# Side-chain changes in a nanobody against a heavy metal sensor histidine kinase

The nanobody (VHH) covers a mostly helical surface on a heavy metal sensor signal transduction histidine kinase from Pseudomonadota, where nonpolar side chains lie among several charged ones. All structures and rankings here come from computation, and none reflects a measured affinity.

Target sequence, possibly a single domain of the protein: MKVLPMTWQRLVNDAGQTCPRCRDTGSEVQAAVERLRQALAPLGVEPQLQTQELSEATFLAEPVVSNRILINGEPIEHWLGAQTGTSPCCEQCGDNECRTLAMDGQTYEVIPQALIVRAGLIAATRMLDSTLPS

Starting nanobody: QVQLVESGGGLVQAGASLRLSCAASGSINDSDLGIEGWYRQAPGKQRELVAAIYYFIGRINYADSVKGRFTISRDRAKNMVYLQMNSLKPEDTAVYYCNFLEVGEEDLEDSWGQGTQVTVSS

This is the structural model for those sequences.
Amino acid sequence: MKVLPMTWQRLVNDAGQTCPRCRDTGSEVQAAVERLRQALAPLGVEPQLQTQELSEATFLAEPVVSNRILINGEPIEHWLGAQTGTSPCCEQCGDNECRTLAMDGQTYEVIPQALIVRAGLIAATRMLDSTLPS
Amino acid sequence: QVQLVESGGGLVQAGASLRLSCAASGSINDSDLGIEGWYRQAPGKQRELVAAIYYFIGRINYADSVKGRFTISRDRAKNMVYLQMNSLKPEDTAVYYCNFLEVGEEDLEDSWGQGTQVTVSS
């Protein structure tokens, strides 16, 4: 059994609030991990999700870390061939630029379940191929 | 949306063969192909994978209990997925379901058929 580590990072402010894009992405991540678990179990791969709450101080130092998804140590954009971008944050995050994912002419503030599943399947493929001679 | 209809089930004796068919209808975007497969569920048991085609990695996976006896295949022109079942055993008795997972950019579609009964008598 091989583990596919997945990490989702988001700002949670001192009032315990997170912005709508992170809240909605959280729902997408949970659904994606469950679908990946079902799909990858027959291949001997177990996705394991760790969620990380970021403080306001950490967010202000590097806002694009919020709403970041890591799969096997790499950002989701790496697996998809996508680009990390920014857009103005919600009022709760102030005058900062928050993370977006850009792919195929589309920009996503909320990362859809389908892209997370796709990235997870690609990463799992890389894991399975690494057991073969080069 | 994709709709799936299974056929080809029935009552057979141990050692016989059956071929299950899964007809897919509706709009299918080839770039959204992810996983196509067959699952089965016996009374009082959980649904289990029988065979699946994992398009992203170009591989077919079979449950250990059916390796060497069952073969999954696809006819892309007819939008059909088949399960050839040889050397059937009473333990293969179950309802067999076709499953199709489409992975688009924003949409994840997990389609299931209604199932077809396979009964293998000793």

Numbering runs sequentially along each chain and follows no antibody scheme. In the starting model, binder CDR2 lies against target Ala39, Leu43, Leu121 and Thr125. Binder CDR3 reaches target Arg35, Asp104, Tyr108 and the helical stretch from Gln113 to Arg118.

## Y55D + E106G

The Y55D + E106G mutant ranks about level with the starting design, which remains the best design so far. Binder position 55, in CDR2, has no stable contact as either tyrosine or aspartate. In CDR3, Glu106 rests against target Tyr108, while glycine only grazes target Ala114, so the glutamate's contact appears dispensable.

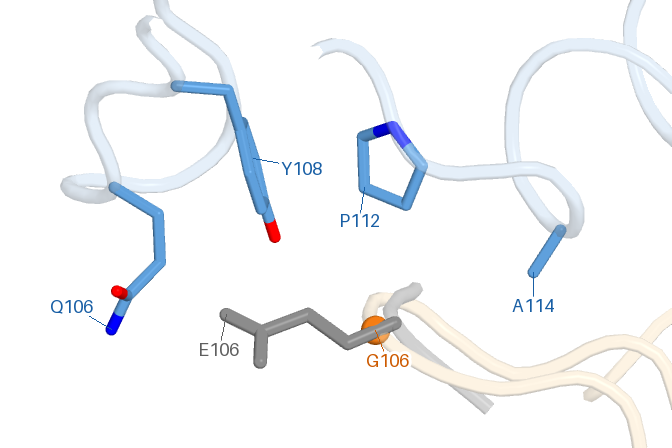
E106G is shown with target Gln106, Tyr108, Pro112 and Ala114, with the old side chain in gray, the new residue in orange and the target's residues in blue. These views use one predicted model apiece and draw its polar contacts as dashes; the text goes by what most predictions agree on, which may be fewer bonds.

## L101E + E106W

With L101E + E106W, the design ranks much lower. Beforehand, binder Leu101 lies against target Arg35 and binder Glu106 against target Tyr108; the mutant cannot be placed reliably. Glutamate might seem a natural partner for arginine, but it may sacrifice nonpolar contact. The bulky tryptophan could also be responsible.

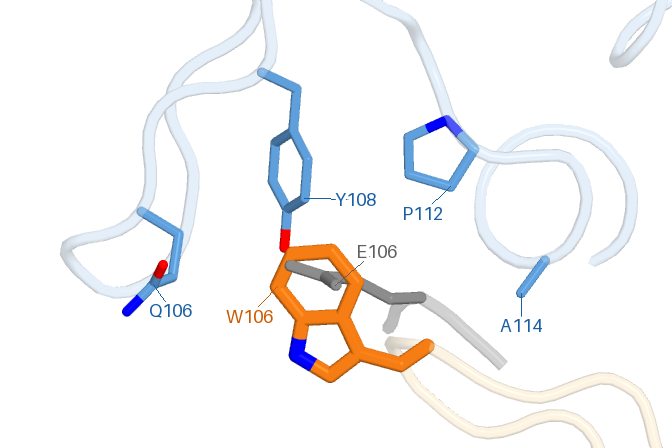
E106W appears with target Gln106, Tyr108, Pro112 and Ala114.

## G104N + E106G

G104N + E106G leaves the ranking essentially unchanged and is not kept. Binder Gly104, in CDR3, skims target Ala114 and Arg118, and asparagine skims only Arg118. Binder Gly106 trades firm contact with target Tyr108 for glancing ones with Tyr108, Ala114 and Leu115, again at no evident cost.

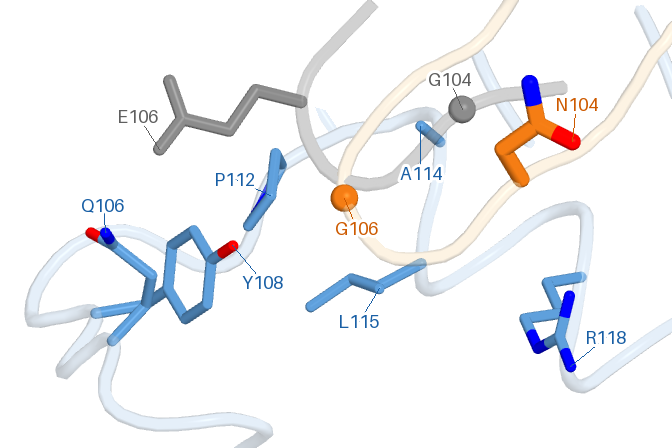
G104N + E106G is drawn with target residues including Tyr108, Ala114, Leu115 and Arg118.

## I35V + D110W

The I35V + D110W mutant ranks lower. In the starting design, Ile35 of CDR1 touches target Ala39, and Asp110 of CDR3 forms a salt bridge with target Arg35. The mutant's position on the target is uncertain. Tryptophan cannot supply that charge pairing and valine has less reach than isoleucine, so either change could contribute.

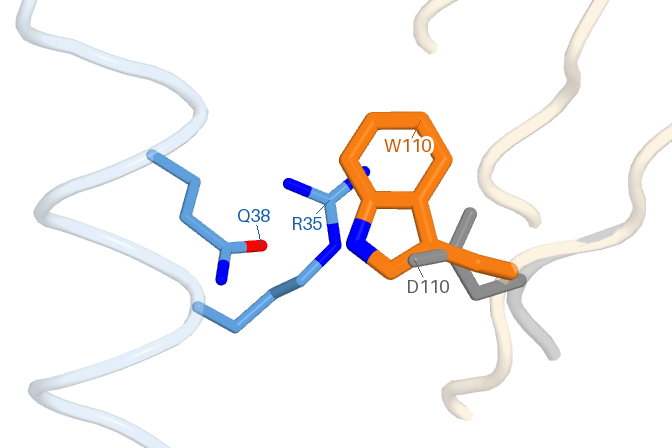
D110W, laid onto the earlier design's pose, is shown with target Arg35 and Gln38.

## F56L + L101I

F56L + L101I ranks lower than the starting design. The changes affect the contacts of binder Phe56 with target Leu121 and of binder Leu101 with target Arg35, and no dependable arrangement emerges afterward. Both replacements remain hydrophobic, which suggests that size or shape matters at one or both positions.

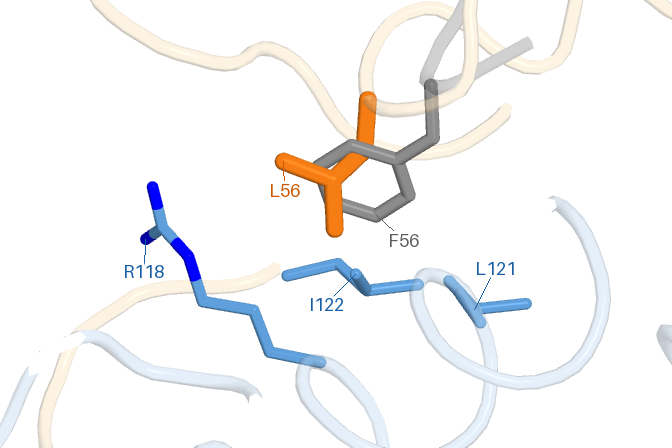
F56L is shown with target Arg118, Leu121 and Ile122.

## L101R + E105Y

A much lower ranking follows L101R + E105Y. Tyrosine removes the negative charge of binder Glu105 from beside target Asp104, but arginine puts a positive charge where binder Leu101 meets target Arg35. Repulsion between the arginines is plausible, although the modelled complex is too uncertain to show it.

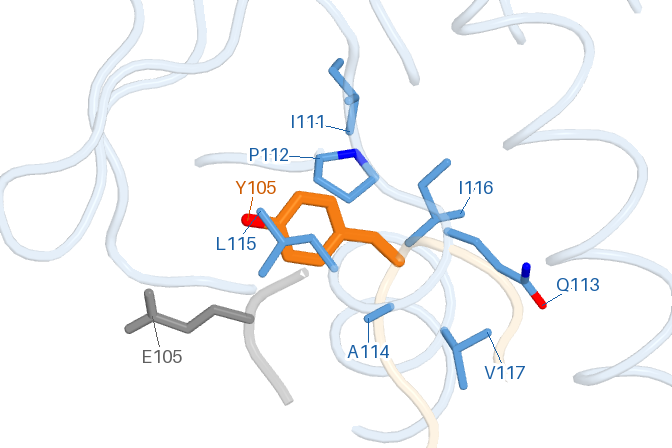
E105Y is overlaid on the earlier design's pose, with target Ile111 through Val117.

## E105Q + L108G

The E105Q + L108G mutant ranks far lower. Binder Leu108, in CDR3, normally nestles among target Arg35, Gln113, Ala114 and Val117, and the mutant has no well-defined placement. Glycine removes that side chain and may loosen the loop. This seems a likelier cause than neutralizing binder Glu105 near target Asp104, but neither change is tested alone.

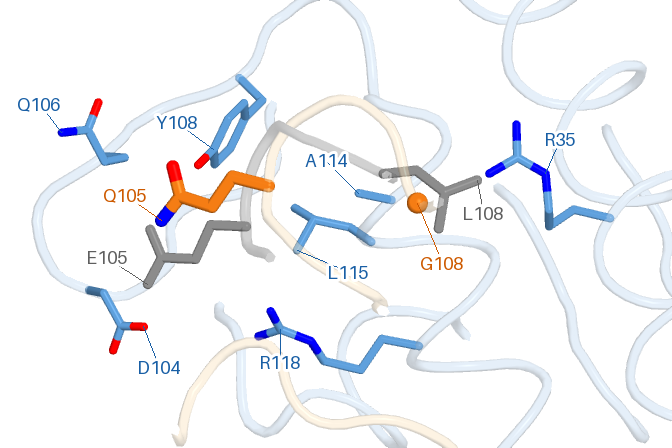
E105Q + L108G appears with target residues including Arg35, Asp104, Ala114 and Arg118.

## V103K + E105F

Combining V103K + E105F sends the design much lower in rank. Binder Val103 sits against target Val117 and Arg118, and its backbone forms a hydrogen bond to Arg118. Lysine would bring positive charge to this partly nonpolar, partly positive spot. The mutant's contacts cannot be assigned, so a penalty from phenylalanine near target Asp104 is also possible.

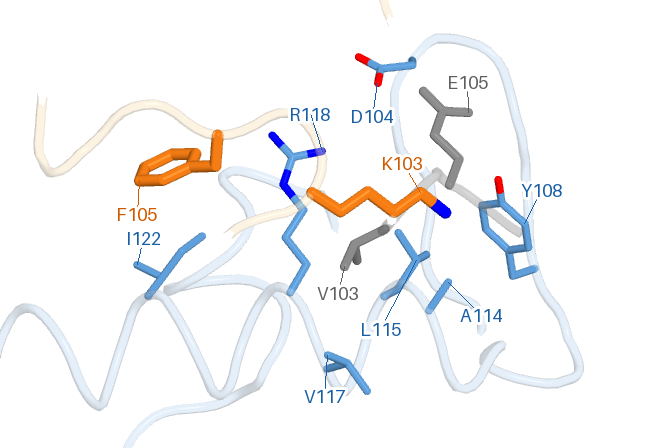
V103K + E105F is shown with target residues including Asp104, Val117, Arg118 and Ile122.

## L101E + D107W

L101E + D107W ranks far lower. Binder Asp107 only brushes target Ala114, whereas binder Leu101 leans on target Arg35; no trustworthy complex is obtained once they are replaced. Both mutants carrying L101E fall sharply, hinting that position 101 prefers a nonpolar residue, though each also adds a tryptophan to CDR3.

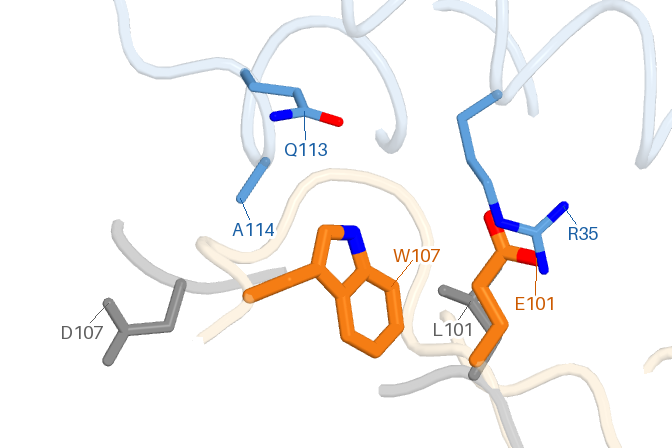
L101E + D107W is laid onto the earlier design's pose, with target Arg35, Gln113 and Ala114.

## Y54A + E105P

The Y54A + E105P mutant ranks lower, so the starting design is still the best design so far. Binder Tyr54, in CDR2, forms a hydrogen bond to the backbone of target Ala39 and contacts target Leu43. Alanine lacks its ring and hydroxyl, while proline may constrain CDR3 near target Asp104. The mutant's placement is too doubtful to distinguish these explanations.

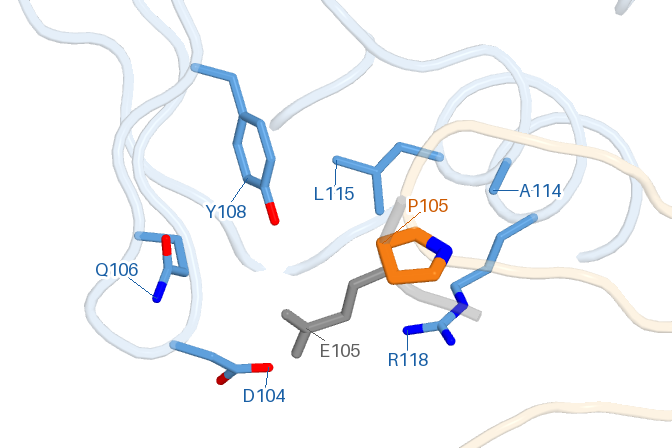
E105P, superimposed on the earlier design's pose, appears with target residues including Asp104, Tyr108 and Arg118.

## L101F + E105R

L101F + E105R ranks much higher and becomes the best design so far. Binder Phe101 keeps the contact with target Arg35 and also reaches target Val117. At binder position 105, a like-charge encounter with target Asp104 turns into a salt bridge.

Elsewhere, the backbone of binder Gly104 gains a hydrogen bond to target Arg118, while binder Tyr54 loses its bond to target Ala39. Broader nonpolar contact and complementary charge are both plausible sources of the gain, and their shares cannot be separated.

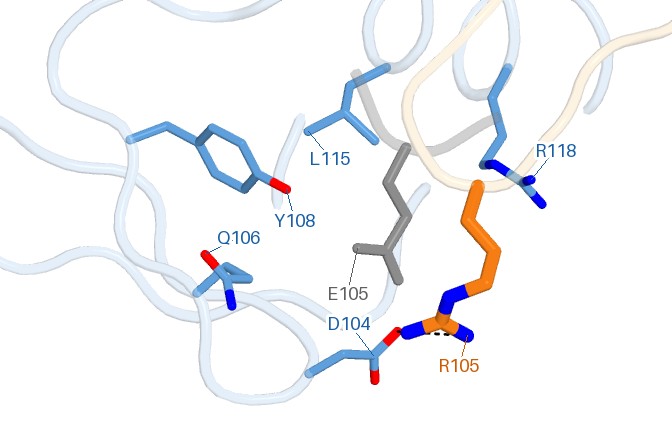
E105R is drawn with target Asp104, Gln106, Tyr108, Leu115 and Arg118.

## I57V + G104E

Added to that design, I57V + G104E ranks lower and is dropped. In CDR2, Val57 meets target Leu43 and Thr125 just as isoleucine does. Binder Glu104 loses the glycine's backbone hydrogen bond to target Arg118 and merely grazes target Ala114, which binder Val103 now contacts. The lost bond may explain the decline, though the smaller valine could contribute.

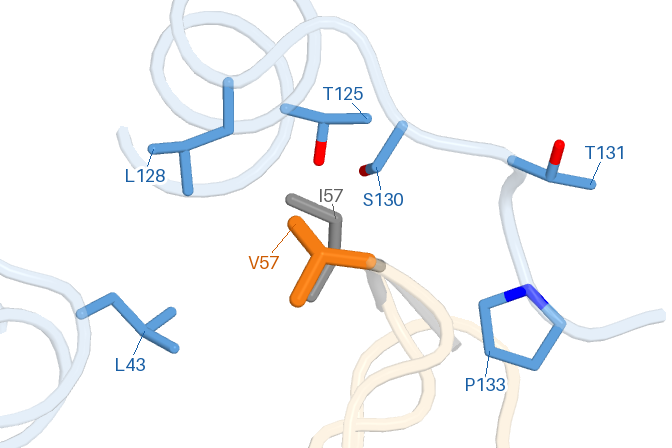
I57V is shown with target residues including Leu43, Thr125 and Leu128.

## S31D + I57M

The S31D + I57M mutant ranks higher and takes over as the best design so far. In CDR1, Ser31 has no lasting contact, whereas Asp31 forms a hydrogen bond to target Arg118 through its backbone. Binder Met57 retains target Leu43 and Thr125 and adds Ala124 and Leu128, suggesting that a longer, flexible side chain suits this largely nonpolar patch.

Binder Tyr54 regains its bond to target Ala39, and binder Arg59 and Val103 pick up contacts with target Leu128 and Val117, respectively. Binder Phe56 gives up contacts with target Leu40 and Leu43 and a backbone hydrogen bond to Thr125. The gain cannot be assigned to either change alone.

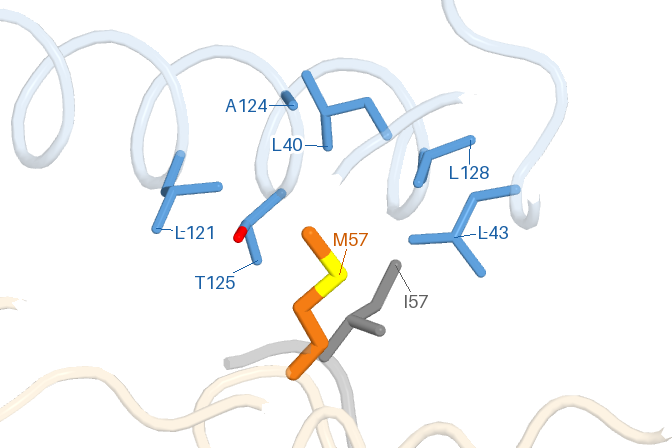
I57M appears with target Leu40, Leu43, Leu121, Ala124, Thr125 and Leu128.

## E106G + D107T

With E106G + D107T, the design ranks higher, and both changes are carried forward. Binder Glu106 touches target Tyr108 and forms a hydrogen bond to it, while glycine only skims target Ala114 and Leu115. Binder position 107 stays in marginal contact with target Ala114.

These local contacts do not explain the gain. Elsewhere, binder Leu33 meets target Ile122, binder Arg105 meets target Met103, and the backbone of binder Gly104 bonds to target Arg118, so the loops may settle more favorably. Earlier mutants containing E106G rank level with the start, which suggests that the benefit depends on D107T or on the changes since adopted.

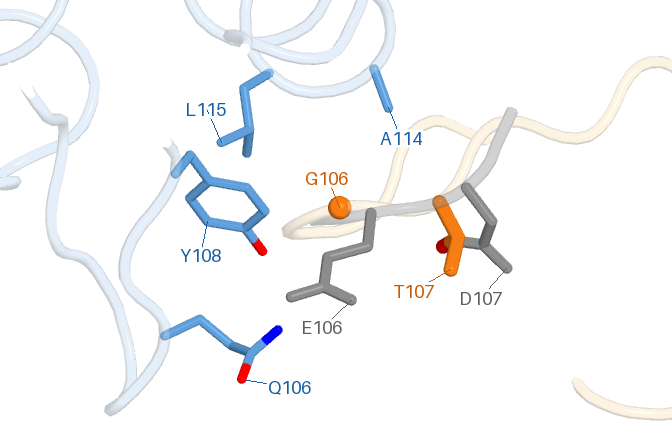
E106G + D107T is drawn with target Gln106, Tyr108, Ala114 and Leu115.

## F101L + R105I

F101L + R105I ranks lower than the best design so far. Binder Leu101 keeps target Arg35 but no longer reaches Val117. Binder Ile105 lies against target Met103, Asp104 and Arg118, avoiding the arginine's like-charge approach to Arg118 but forfeiting the salt bridge with Asp104. Binder Ile35 also loses target Ala39. The result supports the value of Phe101 and Arg105 as a pair, without isolating either.

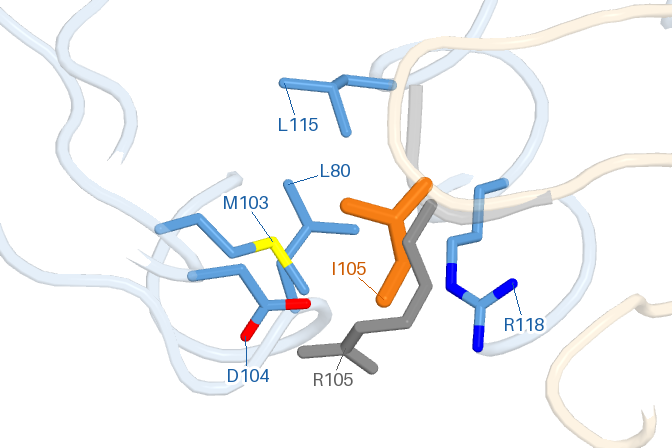
R105I is shown with target Leu80, Met103, Asp104, Leu115 and Arg118.

## Y54I + D110S

The Y54I + D110S mutant ranks lower and is not kept. Binder Ile54 still touches target Leu43 but cannot form the side-chain hydrogen bond to Ala39. Binder Ser110 exchanges the salt bridge with target Arg35 for a hydrogen bond to target Gln38.

Binder Met57 loses target Ala124, and binder Arg59 loses its hold on target Leu128. New contacts from binder Ala52, Phe101 and Val103 to target Pro42, Ala39 and Ala114, respectively, apparently fail to compensate.

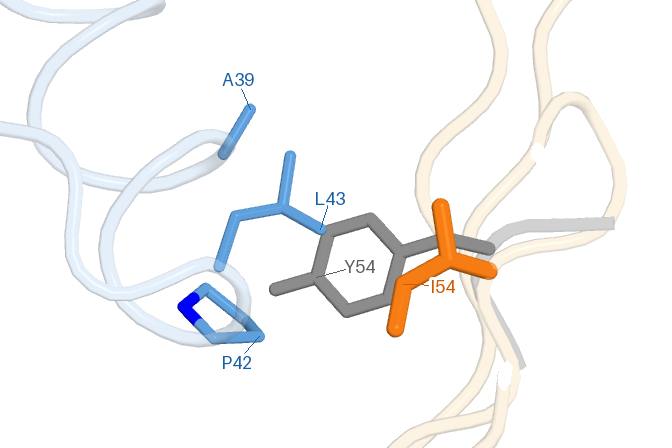
Y54I appears with target Ala39, Pro42 and Leu43.

## S31D + I57M + L101F + E105R + E106G + D107T

The best design overall carries these six changes. It ranks much higher than the starting nanobody, and its interface is predicted with confidence.

Final sequence: QVQLVESGGGLVQAGASLRLSCAASGSINDDDLGIEGWYRQAPGKQRELVAAIYYFMGRINYADSVKGRFTISRDRAKNMVYLQMNSLKPEDTAVYYCNFFEVGRGTLEDSWGQGTQVTVSS

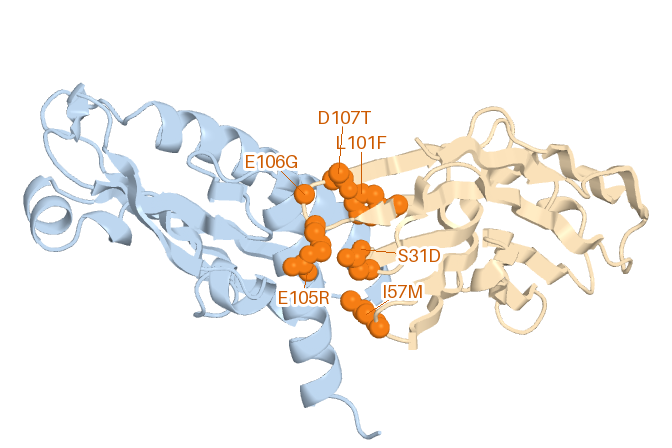
The whole final complex is shown with the target in pale blue, the binder in pale orange and the side chains that differ from the start as orange spheres.

## What the predictions favor on this target

In CDR3, the predictions favor nonpolar side chains around target Val117: aromatic Phe101, compact Val103 and Leu108. Complementary charges accompany them, with binder Arg105 facing target Asp104 and binder Asp110 facing target Arg35. Target Arg118 forms hydrogen bonds with the binder backbone at Asp31, Val103 and Gly104. Small residues suffice at binder positions 106 and 107.

In CDR2, the favored residues are Tyr54, which combines nonpolar contact with a hydrogen bond to target Ala39, Phe56 against target Leu121, and a long, flexible Met57 between target Leu43 and Leu128. Binder Arg59 adds a salt bridge with target Asp129.

The predictions argue against charge at binder positions 101, 103 and 104, smaller side chains at 54, 56 and 108, and loss of the salt bridges at 105 and 110. Because every mutant carries two changes, each of these preferences remains an inference from paired results.